A nanobody against a DUF3168 domain-containing protein

A leucine projecting from a loop was the most distinctive residue of this site on a DUF3168 domain-containing protein from Burkholderiales. The starting nanobody (VHH) surrounded it with side chains from its framework, CDR1 and CDR3. All structures and binding changes described here were predicted by a computational model, not observed.

Target sequence: MSMESDLSTLLKTVCPRTFPDVADIGTAPPFIAWQLLGGESLRALDNTALDKRNSYVQVSVYSLTRAESLAKIRAAEEAMCASHAFTCTPMGEPLATYEPDTKLYGAIQRFSIWAAR

Starting nanobody sequence: QVQLQESGGGLVQAGGSLRLSCAKSGRTGDLIQMGWFRQAPGKEREFVAAIRWRTGKTNYADSVKGRFTILRDKGMNTAYLQMNSLEPEDTAVYYCAAIEYDSSTQQYERFWGQGTQVTVSS

Residues are numbered sequentially along each chain, not by an antibody scheme. The leucine, target Leu45, lay in a loop running from Leu42 to Asp51, and strands supplied Lys52, Thr87, Thr89 and Trp114. Each design carried one new mutation and was compared with the baseline, the best binder up to that point.

The first design, R52K, replaced a CDR2 arginine that hydrogen-bonded to target Thr48 and the backbone of Ala49. Following R52K, predicted binding was essentially unaltered, and the baseline stood. The lysine found no lasting partner, but new contacts from binder Ala50 to target Leu45 and binder Arg110 to target Leu42 may have compensated.

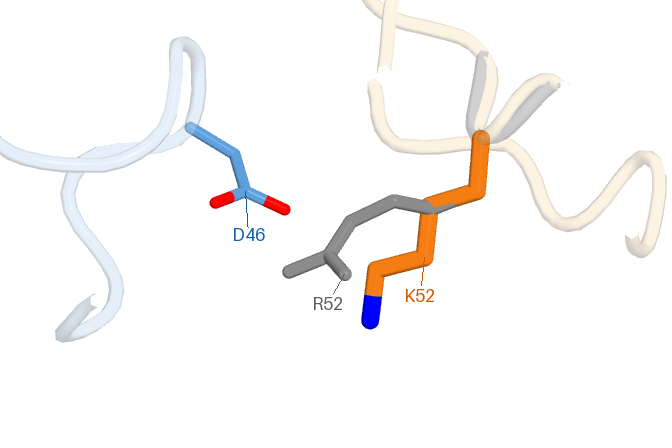
R52K near target Asp46, with the old binder laid onto the new pose and the old side chain in gray, the new in orange and target residues in blue. Only one of the repeated predictions is pictured each time, with dashes for its possible hydrogen bonds; only those that persist from model to model count as bonds in the text.

A98I enlarged a CDR3 alanine that only grazed target Leu45. Under A98I, the computed affinity hardly moved, and the mutation was not kept. Isoleucine remained equally peripheral, so its extra bulk apparently went unused.

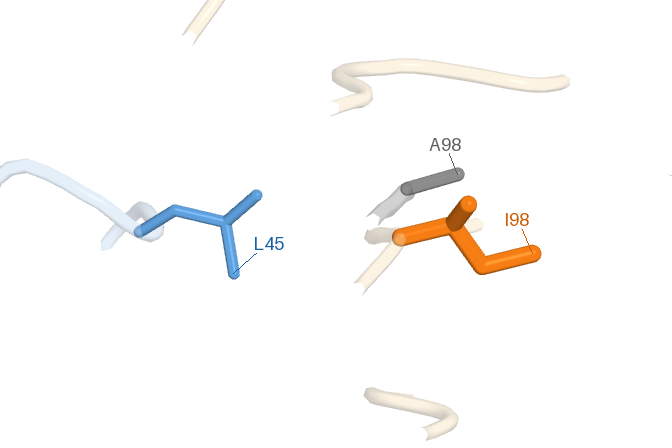
A98I with target Leu45.

R110F replaced a CDR3 arginine that lay against target Leu45. Versus the baseline, R110F was predicted to bind better, and it was carried forward. Phenylalanine touched both Leu42 and Leu45 of the target, while binder Ala50 settled against target Asp46. An uncharged ring probably suited the leucines better than a charged side chain.

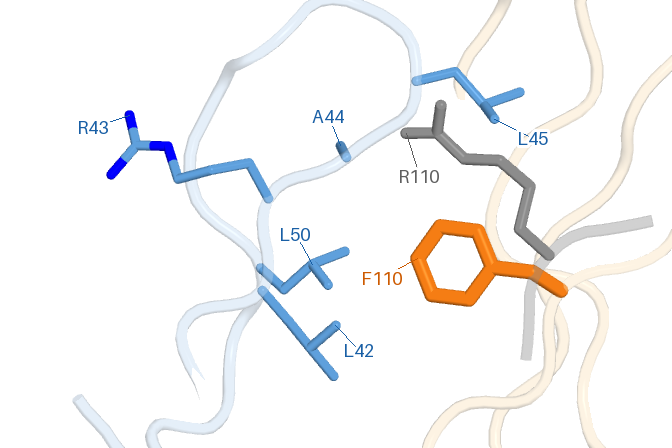
R110F with target Leu42, Ala44, Leu45 and Leu50.

R52K was then made on this baseline, again removing the arginine that bonded to target Thr48 and Ala49. The modelled affinity of the variant came out behind, and it was set aside. Lysine merely brushed Thr48, and binder Ala50 left target Asp46. Lysine kept the charge but seemingly could not reproduce arginine's hydrogen bonds, and this time no new contacts offset the loss.

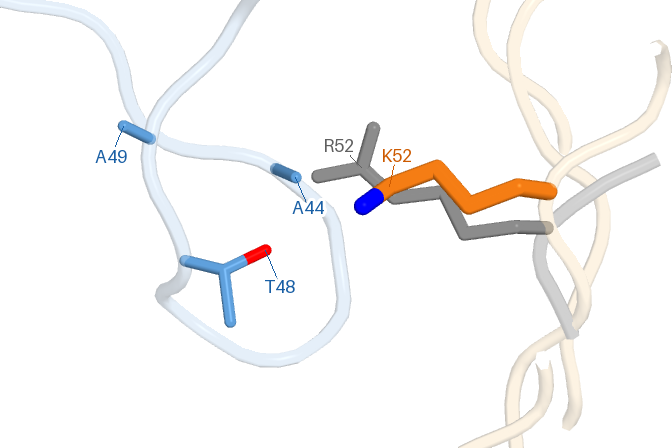
R52K with target Ala44, Thr48 and Ala49.

Y108V shortened a CDR3 tyrosine that contacted target Leu42, Leu50, Lys52 and Trp114 and hydrogen-bonded to the backbone of Asp51 and Lys52. In this variant, the predicted association was far weaker than in the baseline. No reliable pose emerged, so the contacts could not be read, but valine has neither tyrosine's reach nor its hydroxyl.

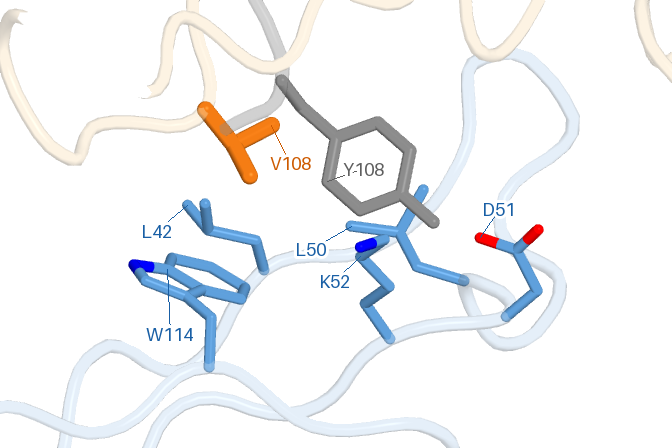
Y108V with target Leu42, Leu50, Asp51, Lys52 and Trp114.

Q33E altered a CDR1 glutamine that rested on target Leu45 and hydrogen-bonded to its backbone and to Asp46. Following Q33E, predicted binding was reduced. Glutamate retained the Leu45 contacts but placed a negative charge beside Asp46, likely turning a hydrogen bond into repulsion.

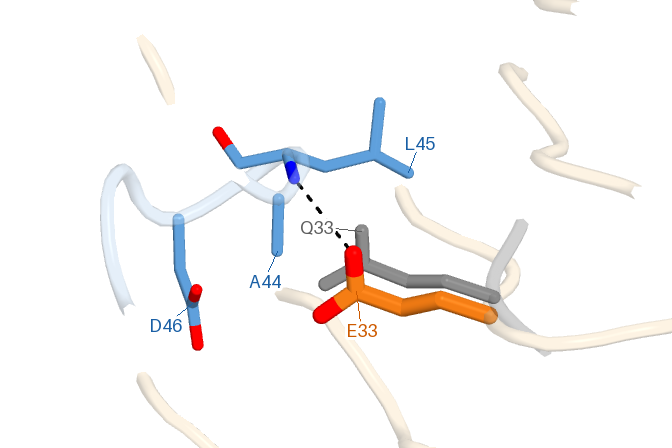
Q33E with target Ala44, Leu45 and Asp46.

A50L enlarged the CDR2 alanine that sat against target Asp46. Under A50L, the computed affinity fell steeply. The complex could not be modelled with confidence, leaving the cause uncertain, although leucine may simply have been too large for the space beside the loop.

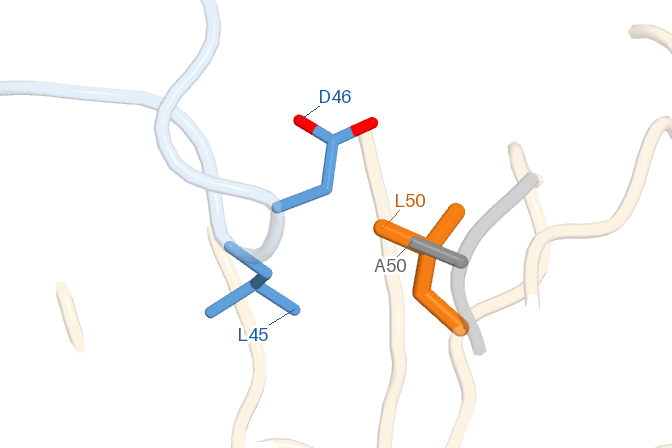
A50L with target Leu45 and Asp46.

Y101W exchanged a CDR3 tyrosine that leaned on target Lys52. Versus the baseline, Y101W was expected to bind better, and it joined R110F. Tryptophan kept that contact and also reached target Trp114, its larger ring plausibly covering both the lysine's hydrocarbon stem and the neighboring aromatic surface.

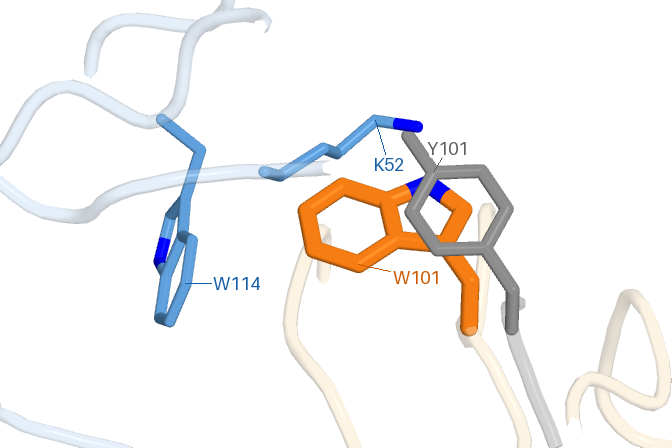
Y101W with target Lys52 and Trp114.

I99Y replaced a CDR3 isoleucine in contact with target Ala44 and Leu45. The predicted affinity of this variant came out far behind the baseline. Tyrosine kept those partners and added target Leu50, and binder Arg52 formed a salt bridge with target Asp51, although binder Ala50 lost target Asp46. These contacts did not explain so large a decline; the ring may have crowded the loop.

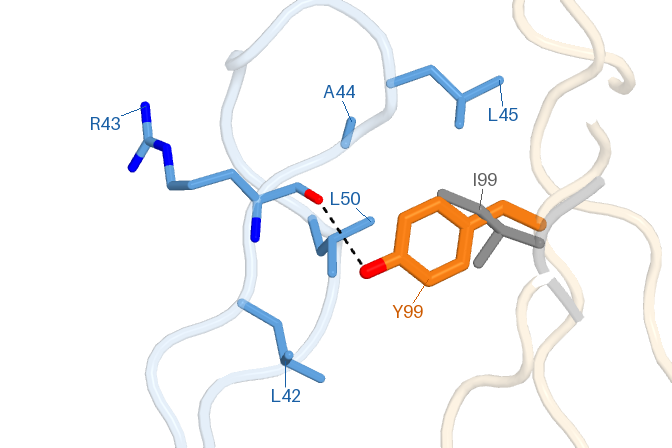
I99Y with target Leu42, Ala44, Leu45 and Leu50.

Y108Q removed the tyrosine that spanned target Leu42, Leu50, Lys52 and Trp114. In this variant, the modelled association was much weaker than in the baseline, and no dependable pose was obtained. Glutamine can form hydrogen bonds, which suggested that this ability could not substitute for a broad aromatic face.

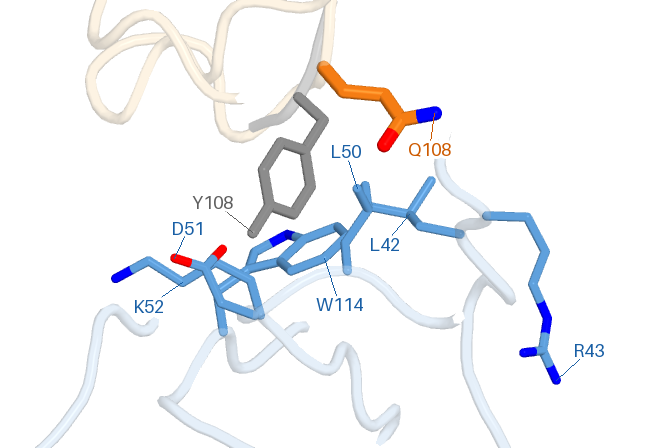
Y108Q with target Leu42, Leu50, Asp51, Lys52 and Trp114.

R52S truncated the arginine that bonded to target Thr48 and Ala49. Following R52S, predicted binding was reduced. Serine made no persistent contact and was presumably too short to reach the loop. Like lysine, it offered nothing in place of arginine's hydrogen bonds.

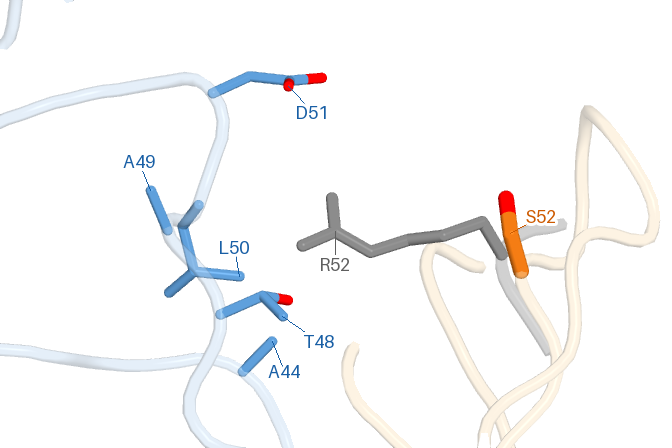
R52S with target Ala44, Thr48, Ala49, Leu50 and Asp51.

Y108V was repeated with binder Trp101 present, again removing the tyrosine that engaged target Leu42, Trp114 and the stretch from Leu50 to Lys52. Under Y108V, the computed affinity moved downward, though less sharply than before. Valine touched Leu42 and Trp114 but lost Leu50, Lys52 and the backbone hydrogen bonds, which probably accounted for the decline. Binder Trp101 gained a contact with target Thr87 and may have softened the loss.

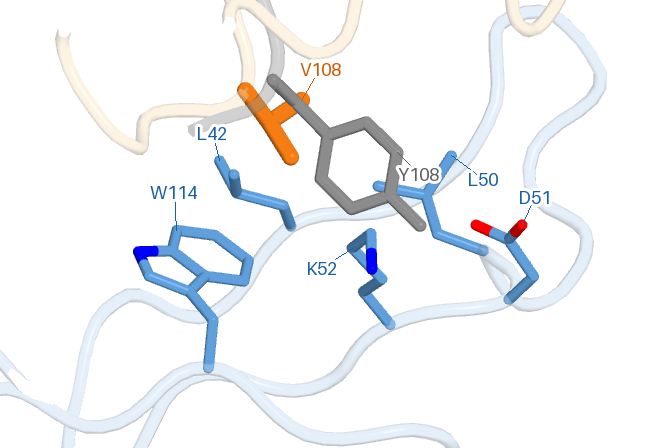
Y108V with target Leu42, Leu50, Asp51, Lys52 and Trp114.

I32T changed a CDR1 isoleucine at the fringe of target Leu50. Versus the baseline, I32T was predicted to bind about equally well, and it was not retained. Threonine made similarly slight contact, and the gains and losses elsewhere appeared to cancel.

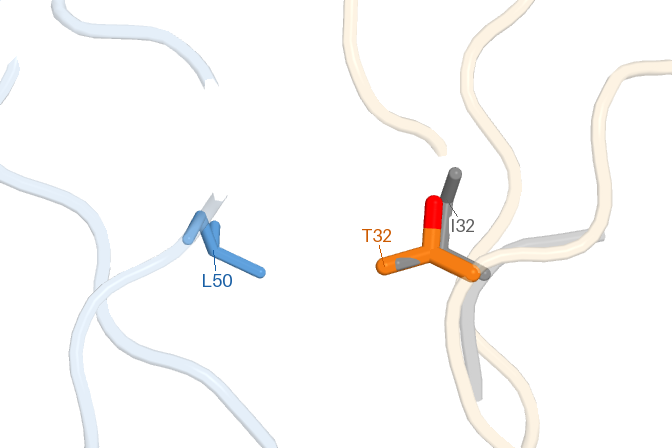
I32T with target Leu50.

Q106V replaced a CDR3 glutamine that touched and hydrogen-bonded to target Thr87, while its backbone bonded to target Trp114. The modelled affinity of this variant came out ahead, and it became the baseline. Valine preserved the backbone bond and nestled against both Thr87 and Trp114. Nonpolar contact there was apparently worth more than the side-chain hydrogen bond given up.

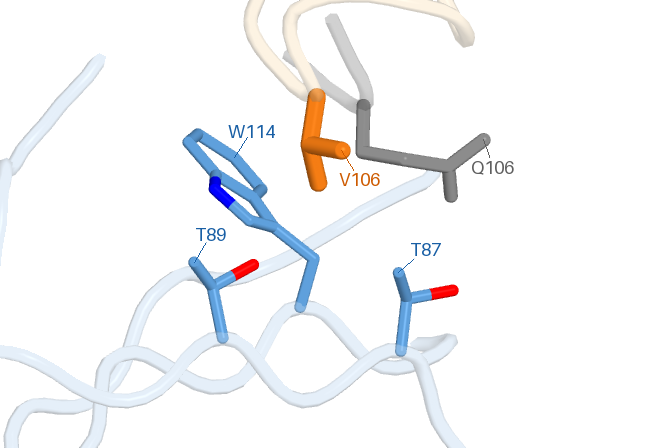
Q106V with target Thr87, Thr89 and Trp114.

I32V trimmed the isoleucine that skimmed target Leu50. In this variant, the predicted association was about as strong as in the baseline, which stayed unchanged. Valine, like threonine, hardly met the target, suggesting that this position contributed little.

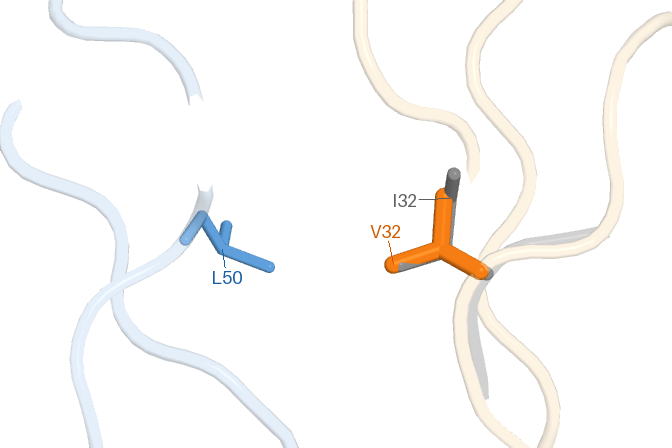
I32V with target Leu50.

Q107L altered a CDR3 glutamine in marginal contact with target Trp114. Following Q107L, predicted binding was reduced. Leucine had no consistent target partner, but so small a change in contacts did not clearly explain the result.

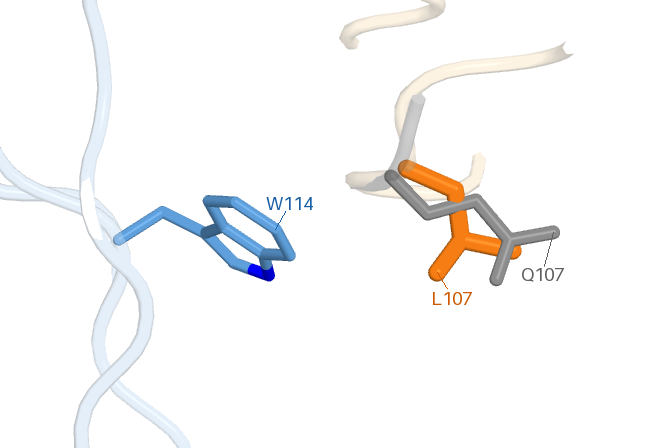
Q107L with target Trp114.

A97N replaced a CDR3 alanine that abutted target Leu45. Under A97N, the computed affinity dropped sharply. Asparagine still touched Leu45, as binder Trp112 now did, but binder Gln33 and Phe47 lost their hold on it. The larger, polar side chain probably displaced the leucine from its pocket.

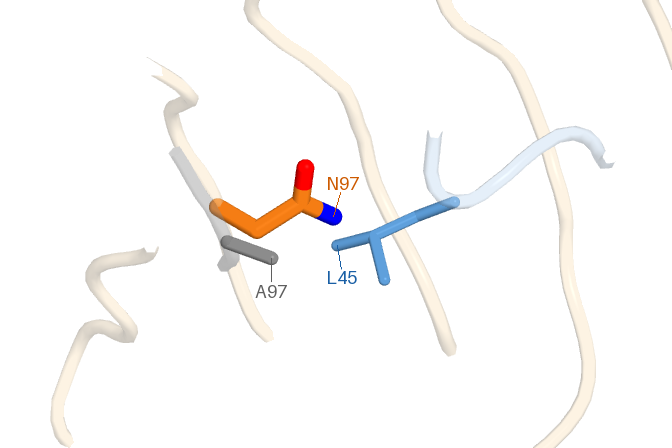
A97N with target Leu45.

The best design overall combined R110F, Y101W and Q106V, all in CDR3. It was predicted to bind far better than the starting nanobody, with a confidently modelled interface.

Final sequence: QVQLQESGGGLVQAGGSLRLSCAKSGRTGDLIQMGWFRQAPGKEREFVAAIRWRTGKTNYADSVKGRFTILRDKGMNTAYLQMNSLEPEDTAVYYCAAIEWDSSTVQYEFFWGQGTQVTVSS

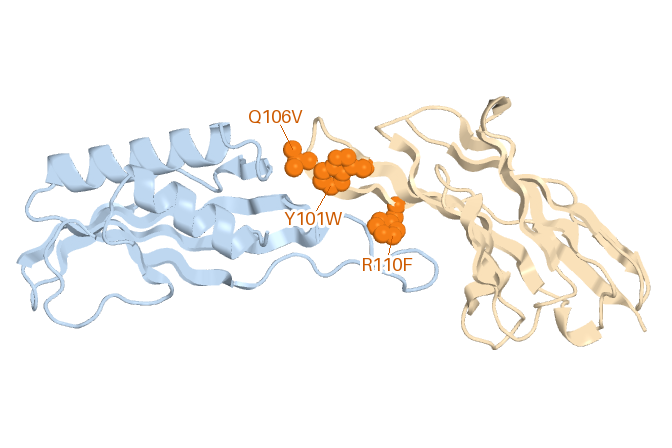
The final complex, with the target in pale blue, the binder in pale orange and side chains that differ from the start as orange spheres.

The predictions favored a close-fitting, largely nonpolar pocket for target Leu45, formed by binder Phe37, Phe47, Ala97, Ile99 and Phe110, with neutral Gln33 bonding to the leucine's backbone. Along the rest of that loop they favored hydrogen bonds, from binder Gln33 and Asn59 to target Asp46 and from binder Arg52 to target Thr48 and Ala49. Around target Lys52 and Trp114, they favored an aromatic and nonpolar surface: Tyr108 above all, with its bonds to the target backbone, supported by tryptophan at binder position 101 and valine at 106.

They disfavored larger side chains at binder positions 50, 97 and 99, a negative charge beside target Asp46, leucine at binder position 107, and the replacement of Tyr108 or, in the improved baselines, Arg52. The mutations tried at the peripheral binder positions 32 and 98 made little predicted difference.